# A minibinder on the helical face of an archaeal DUF2383 protein

The surface this binder covers is a stretch of helices on a DUF2383 domain-containing protein from Archaea, where nonpolar and aromatic side chains lie among charged ones. The binder, 64 residues long, rests its second and third helices against it.

Target sequence: MMIGTPADIIKYTRTVQILLKGYSGYKKGKRIETDKQIREEIVRTSIRARQHMQNIHDRSVDDDNIQAVRNTRSCMQEIDALIEDVEKSSSGTTHAFFAGQRTVSNKDLKALIVHDHEVIEMLTGAVNLSNDSERALQQRSEELIPTIQRCQQMISSCRGFYTERSNLLNGLKN

Starting binder sequence: SPAEELREIYEKPKTAKDLIKAFYEGFEFRRKVEAEYPDDHSLHDKMMEIRLKASKRLTELVKQ

The predicted pose of the binder on its target:
């Protein structure tokens, strides 16, 4: 399928919409809203993952499970860093792209949508791993520590993709 | 290996337009690999590294 057709943009937008209802795909007049939708979802979902880690942490203190205490603390620190990355980029801006004043190629729009999809998919996976971690604690599973570590690694990857998303947006300022 | 196949999907495109298409292909490929090898976490980590490299390459290509 040729990249750059309207069908491709609709298809990519719908892929994000499966994960984030109401995603607008940077339609003119909706660009600030779309950016806000993504940033708010990242923070909201990150807080959910953080709550699972906090619950594990607190029970692990009671159980003298020092490894789990250390690993959940490290994971929560990485989650807090992701939230900070997002909040630092949330300032109101006179950015021409968001104001609808810049002509934007389909290439640029698709690149943003691809990154939104990658970030949200990855974060959904991280939340699932945080839930799996709490289940592993309840089941006294040997997979507890490895699952916490995989969650943290996925959060770190989300930060990498979010940085690239920010770089794409920065290239659209002018 | 599946990691090498994913790397090839992202490395063959020479333009931003084609690399964007490759991310769509890469997503479908990853879904199949995760279904076939659900417990191969080392493989999943390698694929994540490849995805991030492709993301950085897309940023550079879009600047052109």

Every structure and binding outcome here comes from computation, with nothing measured. Each trial mutates the baseline, meaning the best design so far, and is compared with it.

## The target's Tyr12 patch and the tip of binder helix 3

What does p.Tyr24Asp do in helix 2, where the binder's tyrosine hydrogen-bonds to target Lys11 and lies against both Lys11 and Tyr12? The modelled interaction gets far weaker, and the starting design remains the baseline. The variant cannot be placed on the target with confidence. Aspartate could in principle pair with a lysine, but it is short and probably cannot replace the ring's broad contact.

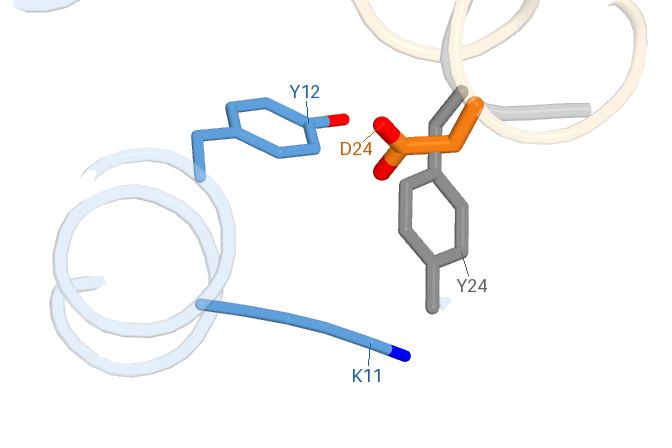
Binder p.Tyr24Asp is laid onto the baseline pose near target Lys11 and Tyr12, with the old side chain gray, the new one orange and target residues blue. Throughout, dashed lines are the polar contacts of just the one model drawn; the description keeps to bonds found in a majority of the models.

How does p.Lys63Leu fare at the end of helix 3, where the lysine makes no lasting contact with the target? Predicted affinity increases, and this variant becomes the baseline. Leu63 settles against target Leu168 and Gly171. Binder Leu58 also gains contact with target Val114, and binder Thr59 with target Asn167, while binder Ser55 stops packing against target His115 but keeps its hydrogen bond. The leucine probably helps by covering a nonpolar patch that a flexible, charged lysine leaves unused.

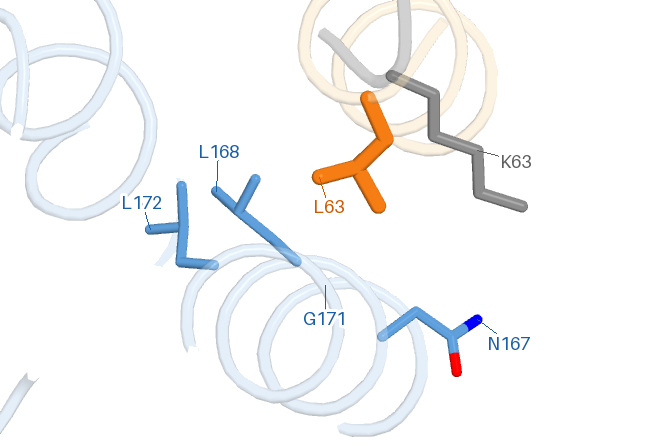
Binder p.Lys63Leu is shown with target Asn167, Leu168, Gly171 and Leu172.

In this baseline, binder Tyr24 rests against target Lys11, Tyr12 and Thr15. What happens when p.Tyr24Phe removes its hydroxyl? Predicted affinity is essentially unchanged, so tyrosine stays. Phenylalanine still meets Lys11 and Tyr12, though no longer Thr15, which suggests that the ring does most of the work.

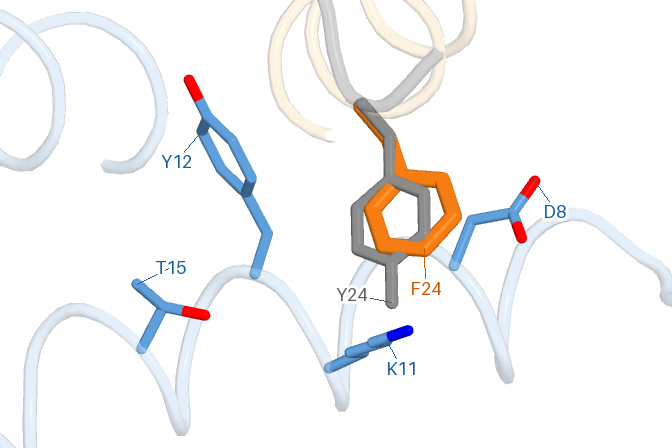
Binder p.Tyr24Phe is shown with target Asp8, Lys11, Tyr12 and Thr15.

And what of p.Tyr24Asp with Leu63 present, replacing the ring that touches those same three target residues? It is far inferior by the score and is set aside. Again no reliable pose emerges, so the added contact on helix 3 apparently cannot make up for the missing ring.

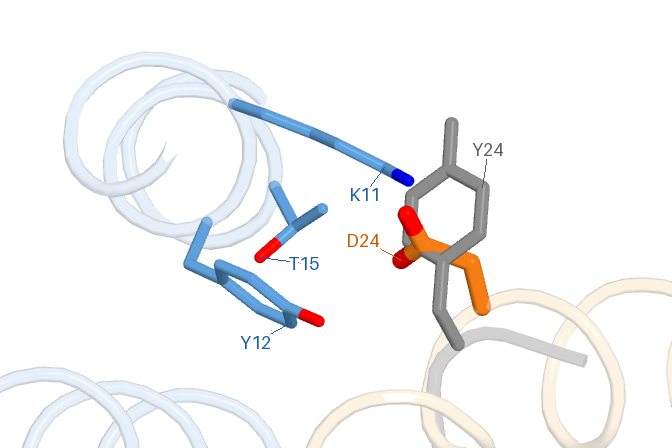
Binder p.Tyr24Asp is laid onto the baseline pose beside target Lys11, Tyr12 and Thr15.

## Helix 3 beside target His115

Binder Ser55 hydrogen-bonds to target His115 and touches target Phe161. What follows from p.Ser55Ala? Predicted affinity decreases sharply, and serine is retained. The variant has no dependable position on the target. Alanine is small and suits a helix, so the likely cost is the loss of the hydroxyl that bonds to His115.

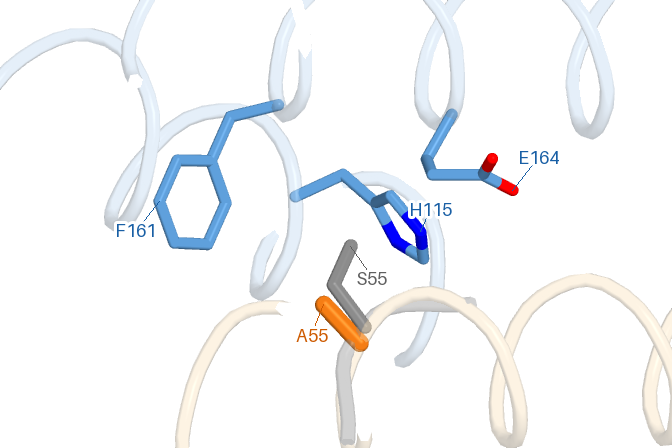
Binder p.Ser55Ala is laid onto the baseline pose among target His115, Phe161 and Glu164.

How does p.Ser55His compare, putting a larger polar group where serine meets target His115 and Phe161? Here too the modelled interaction gets much weaker, with no trustworthy pose, and the baseline stands. Histidine can form hydrogen bonds, but its ring is probably too bulky for this space. Together, the two trials suggest a need for a side chain that is both small and polar.

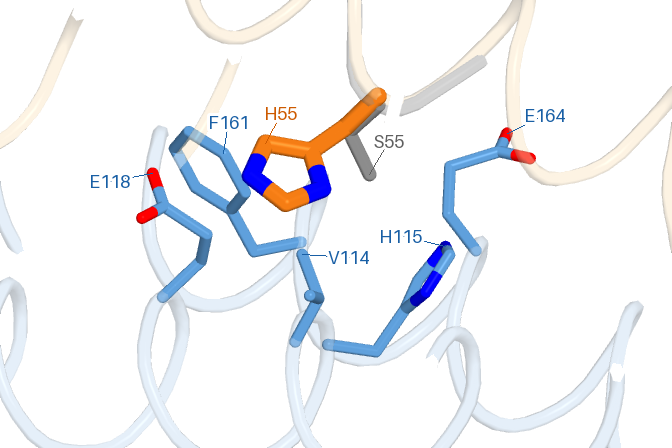
Binder p.Ser55His is laid onto the baseline pose among target Val114, His115, Glu118, Phe161 and Glu164.

One turn along, binder Thr59 hydrogen-bonds to target His115 and Glu164 and lies against Asn167 and Leu168. What comes of p.Thr59Val, which exchanges the hydroxyl for a methyl group? The modelled interaction gets stronger, and Val59 joins Leu63 in the baseline. Both hydrogen bonds disappear, and valine packs against target Glu164, Asn167 and Leu168, while binder Leu63 loses its contact with Leu168. Valine has nearly the shape of threonine, so it probably fills the same space while being cheaper to remove from water. A hydrogen bond seen in a model does not always pay for burying a polar group.

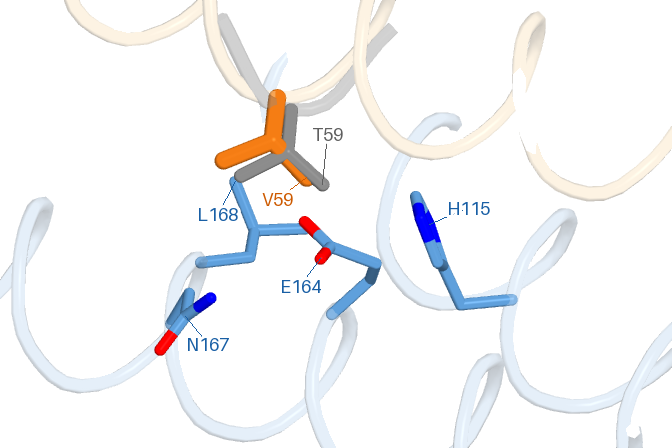
Binder p.Thr59Val is shown with target His115, Glu164, Asn167 and Leu168.

## Along binder helix 2

Binder Tyr24 now lies against target Lys11 and Tyr12, with a backbone hydrogen bond linking it to Tyr12. Where does p.Tyr24Ser, a hydroxyl without the ring, leave the design? It is greatly inferior by the score, and tyrosine stays. No convincing complex is predicted, presumably because serine is too small to cover the patch.

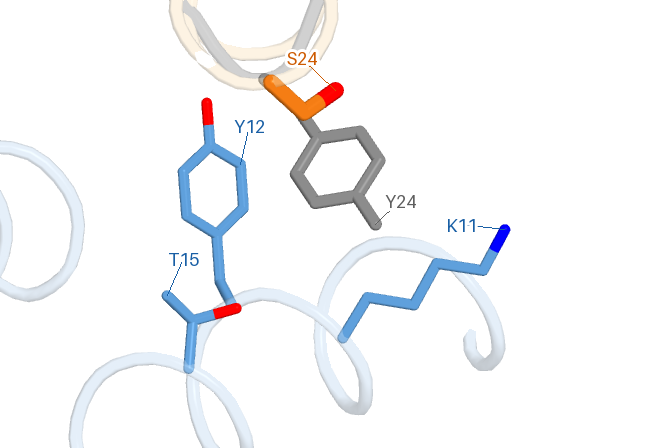
Binder p.Tyr24Ser is laid onto the baseline pose beside target Lys11, Tyr12 and Thr15.

What about p.Tyr24Glu, which offers a longer acidic side chain in place of the ring on target Lys11 and Tyr12? Predicted affinity decreases steeply, and the mutation is dropped. The binder's placement is again uncertain. Of the replacements tried here, only phenylalanine matches tyrosine, which points to a need for a large nonpolar surface that an opposite charge to Lys11 cannot meet.

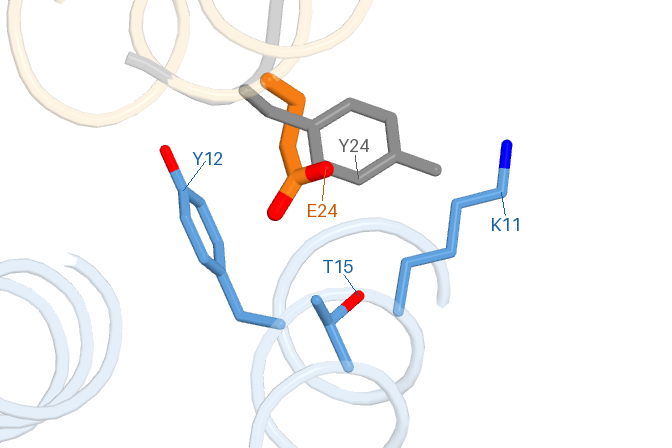
Binder p.Tyr24Glu is laid onto the baseline pose beside target Lys11, Tyr12 and Thr15.

Binder Asp18 has no consistent partner on the target. What is the effect of removing its charge with p.Asp18Asn? The modelled interaction stays about as strong, and the baseline keeps aspartate. Asparagine finds no steady partner either, so this charge seems to matter little to the interface.

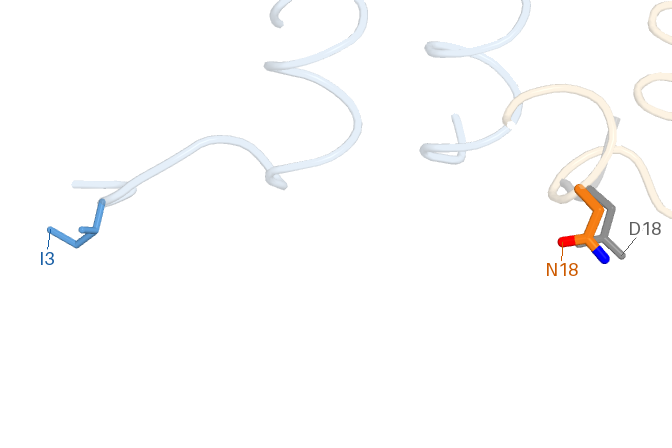
Binder p.Asp18Asn is shown with target Ile3.

What happens with p.Arg30Tyr, at a binder arginine that forms salt bridges to target Glu118 and Glu121? The variant is much inferior by the score and is not kept. It yields no credible pose. Arginine spreads a positive charge over a group that can engage both carboxylates, and neutral tyrosine probably leaves them poorly compensated.

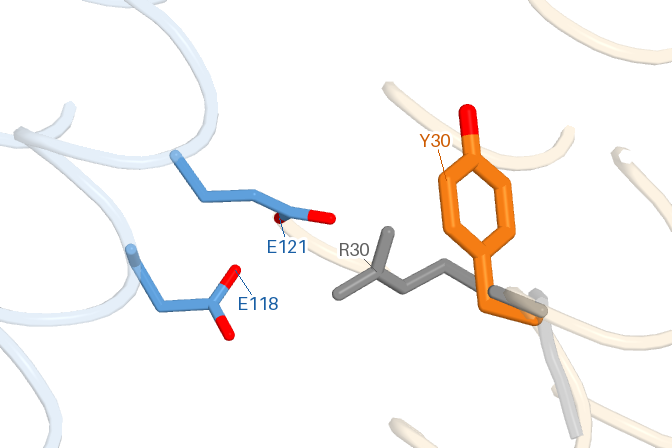
Binder p.Arg30Tyr is laid onto the baseline pose facing target Glu118 and Glu121.

Binder Phe23 sits against target Val114 and Glu118. How does the design respond to p.Phe23Leu, still nonpolar but smaller? Predicted affinity decreases greatly, so phenylalanine remains. The binder shifts on the target, and Leu23 touches target Phe161 instead. Binder Ala16, Phe27 and Leu58 lose their contacts with target Lys107, Glu121 and Val114, respectively. The flat ring may be what holds the helices in register, so that its loss is felt well beyond one position.

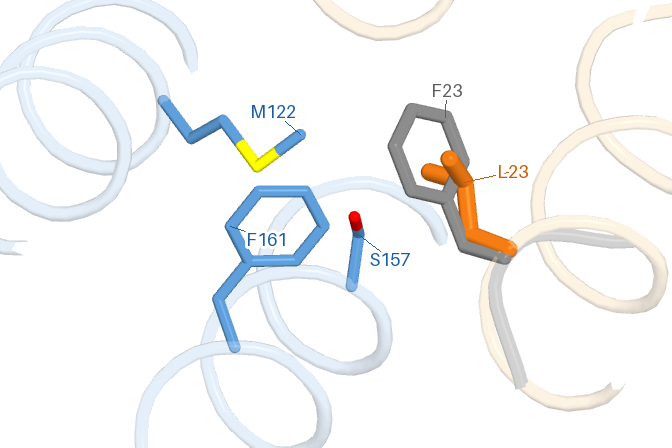
Binder p.Phe23Leu is shown with target Met122, Ser157 and Phe161, the old binder laid onto the new pose.

What does p.Arg30Trp give, with an indole replacing the binder's salt bridges to target Glu118 and Glu121? The modelled interaction gets far weaker, and arginine stays. No pose can be assigned reliably. Tryptophan, like tyrosine, can donate a hydrogen bond but carries no charge, so both results suggest that this acidic pair needs a positive partner.

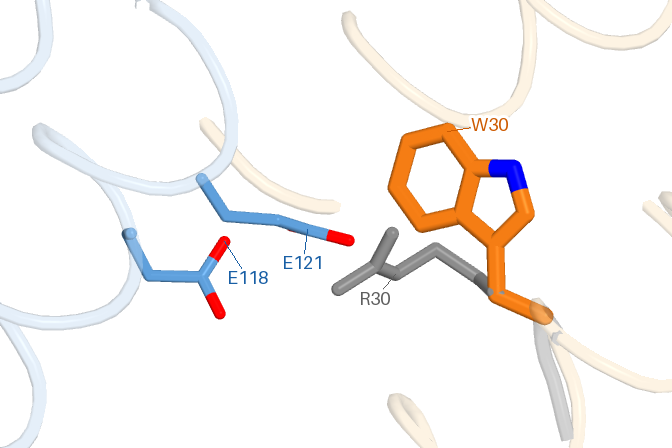
Binder p.Arg30Trp is laid onto the baseline pose facing target Glu118 and Glu121.

## The target's Leu168 patch and N-terminal edge

Binder Val59 nestles against target Glu164, Asn167 and Leu168. What does one more carbon do, in p.Val59Leu? Predicted affinity decreases by a wide margin, and valine is kept. The variant lacks a well-defined pose. Threonine and valine both branch next to the backbone, whereas leucine reaches farther and probably crowds the target. Nonpolar character seems useful here only within a compact shape.

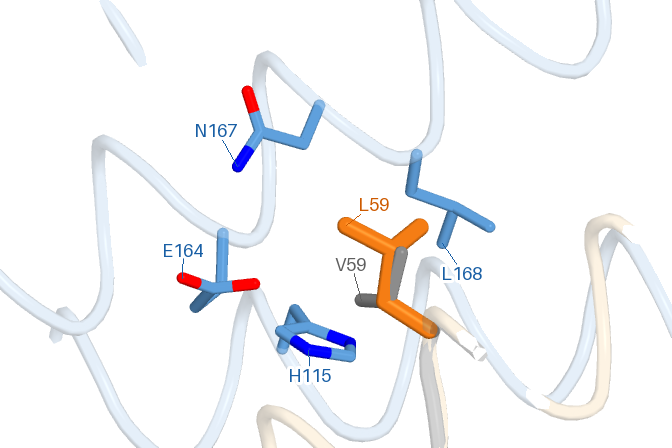
Binder p.Val59Leu is laid onto the baseline pose among target His115, Glu164, Asn167 and Leu168.

What changes when p.Asp18Glu lengthens a binder side chain that has no regular contact with the target? By the score, the variant is about level with the baseline, which stays as it is. Glutamate makes no lasting contact either, consistent with a position outside the working interface.

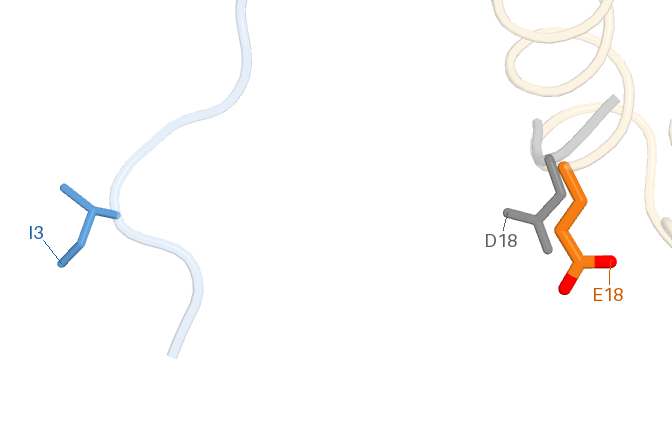
Binder p.Asp18Glu is shown with target Ile3.

Binder Lys21 only grazes target Asp8 and Tyr12. What results from p.Lys21Leu? The modelled interaction gets much weaker, no secure pose is found, and lysine is retained. Such faint contacts do not explain so large an effect. Attraction to Asp8 could contribute, but that is conjecture.

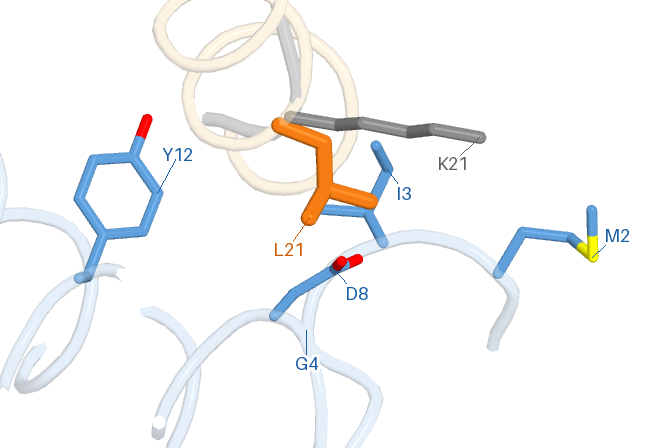
Binder p.Lys21Leu is laid onto the baseline pose near target Met2, Ile3, Gly4, Asp8 and Tyr12.

## What this surface asks of a binder

The best design carries p.Thr59Val + p.Lys63Leu. It is far superior to the starting design by the score, and its interface is predicted with confidence.

Best binder sequence: SPAEELREIYEKPKTAKDLIKAFYEGFEFRRKVEAEYPDDHSLHDKMMEIRLKASKRLVELVLQ

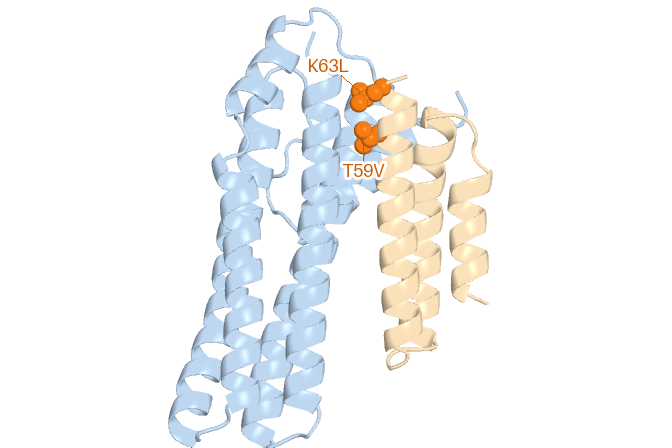
The whole final complex is shown with the target pale blue, the binder pale orange and the side chains that differ from the start as orange spheres.

On binder helix 2, the predictions favor two aromatic anchors: Phe23 against target Val114 and Glu118, and tyrosine or phenylalanine at position 24 against target Lys11 and Tyr12. They also favor a positive Arg30 facing target Glu118 and Glu121. Binder Arg51 pairs with the same glutamates, and Ile20, Phe27, Met48, Leu52 and Leu58 supply further packing, although these positions are untested.

On helix 3, the predictions favor a small hydrogen-bonding Ser55 at target His115 and a compact, nonpolar Val59 beside target Leu168. They favor leucine at position 63, which in the best design covers target Gly171 and Leu172.

Binder position 18 accepts either of the similar polar residues tried, while Lys21 is best left alone despite its slight contact. The predictions argue against leucine at binder positions 21, 23 and 59, serine or an acid at 24, neutral aromatics at 30, and either removing the hydroxyl or adding a bulky ring at 55.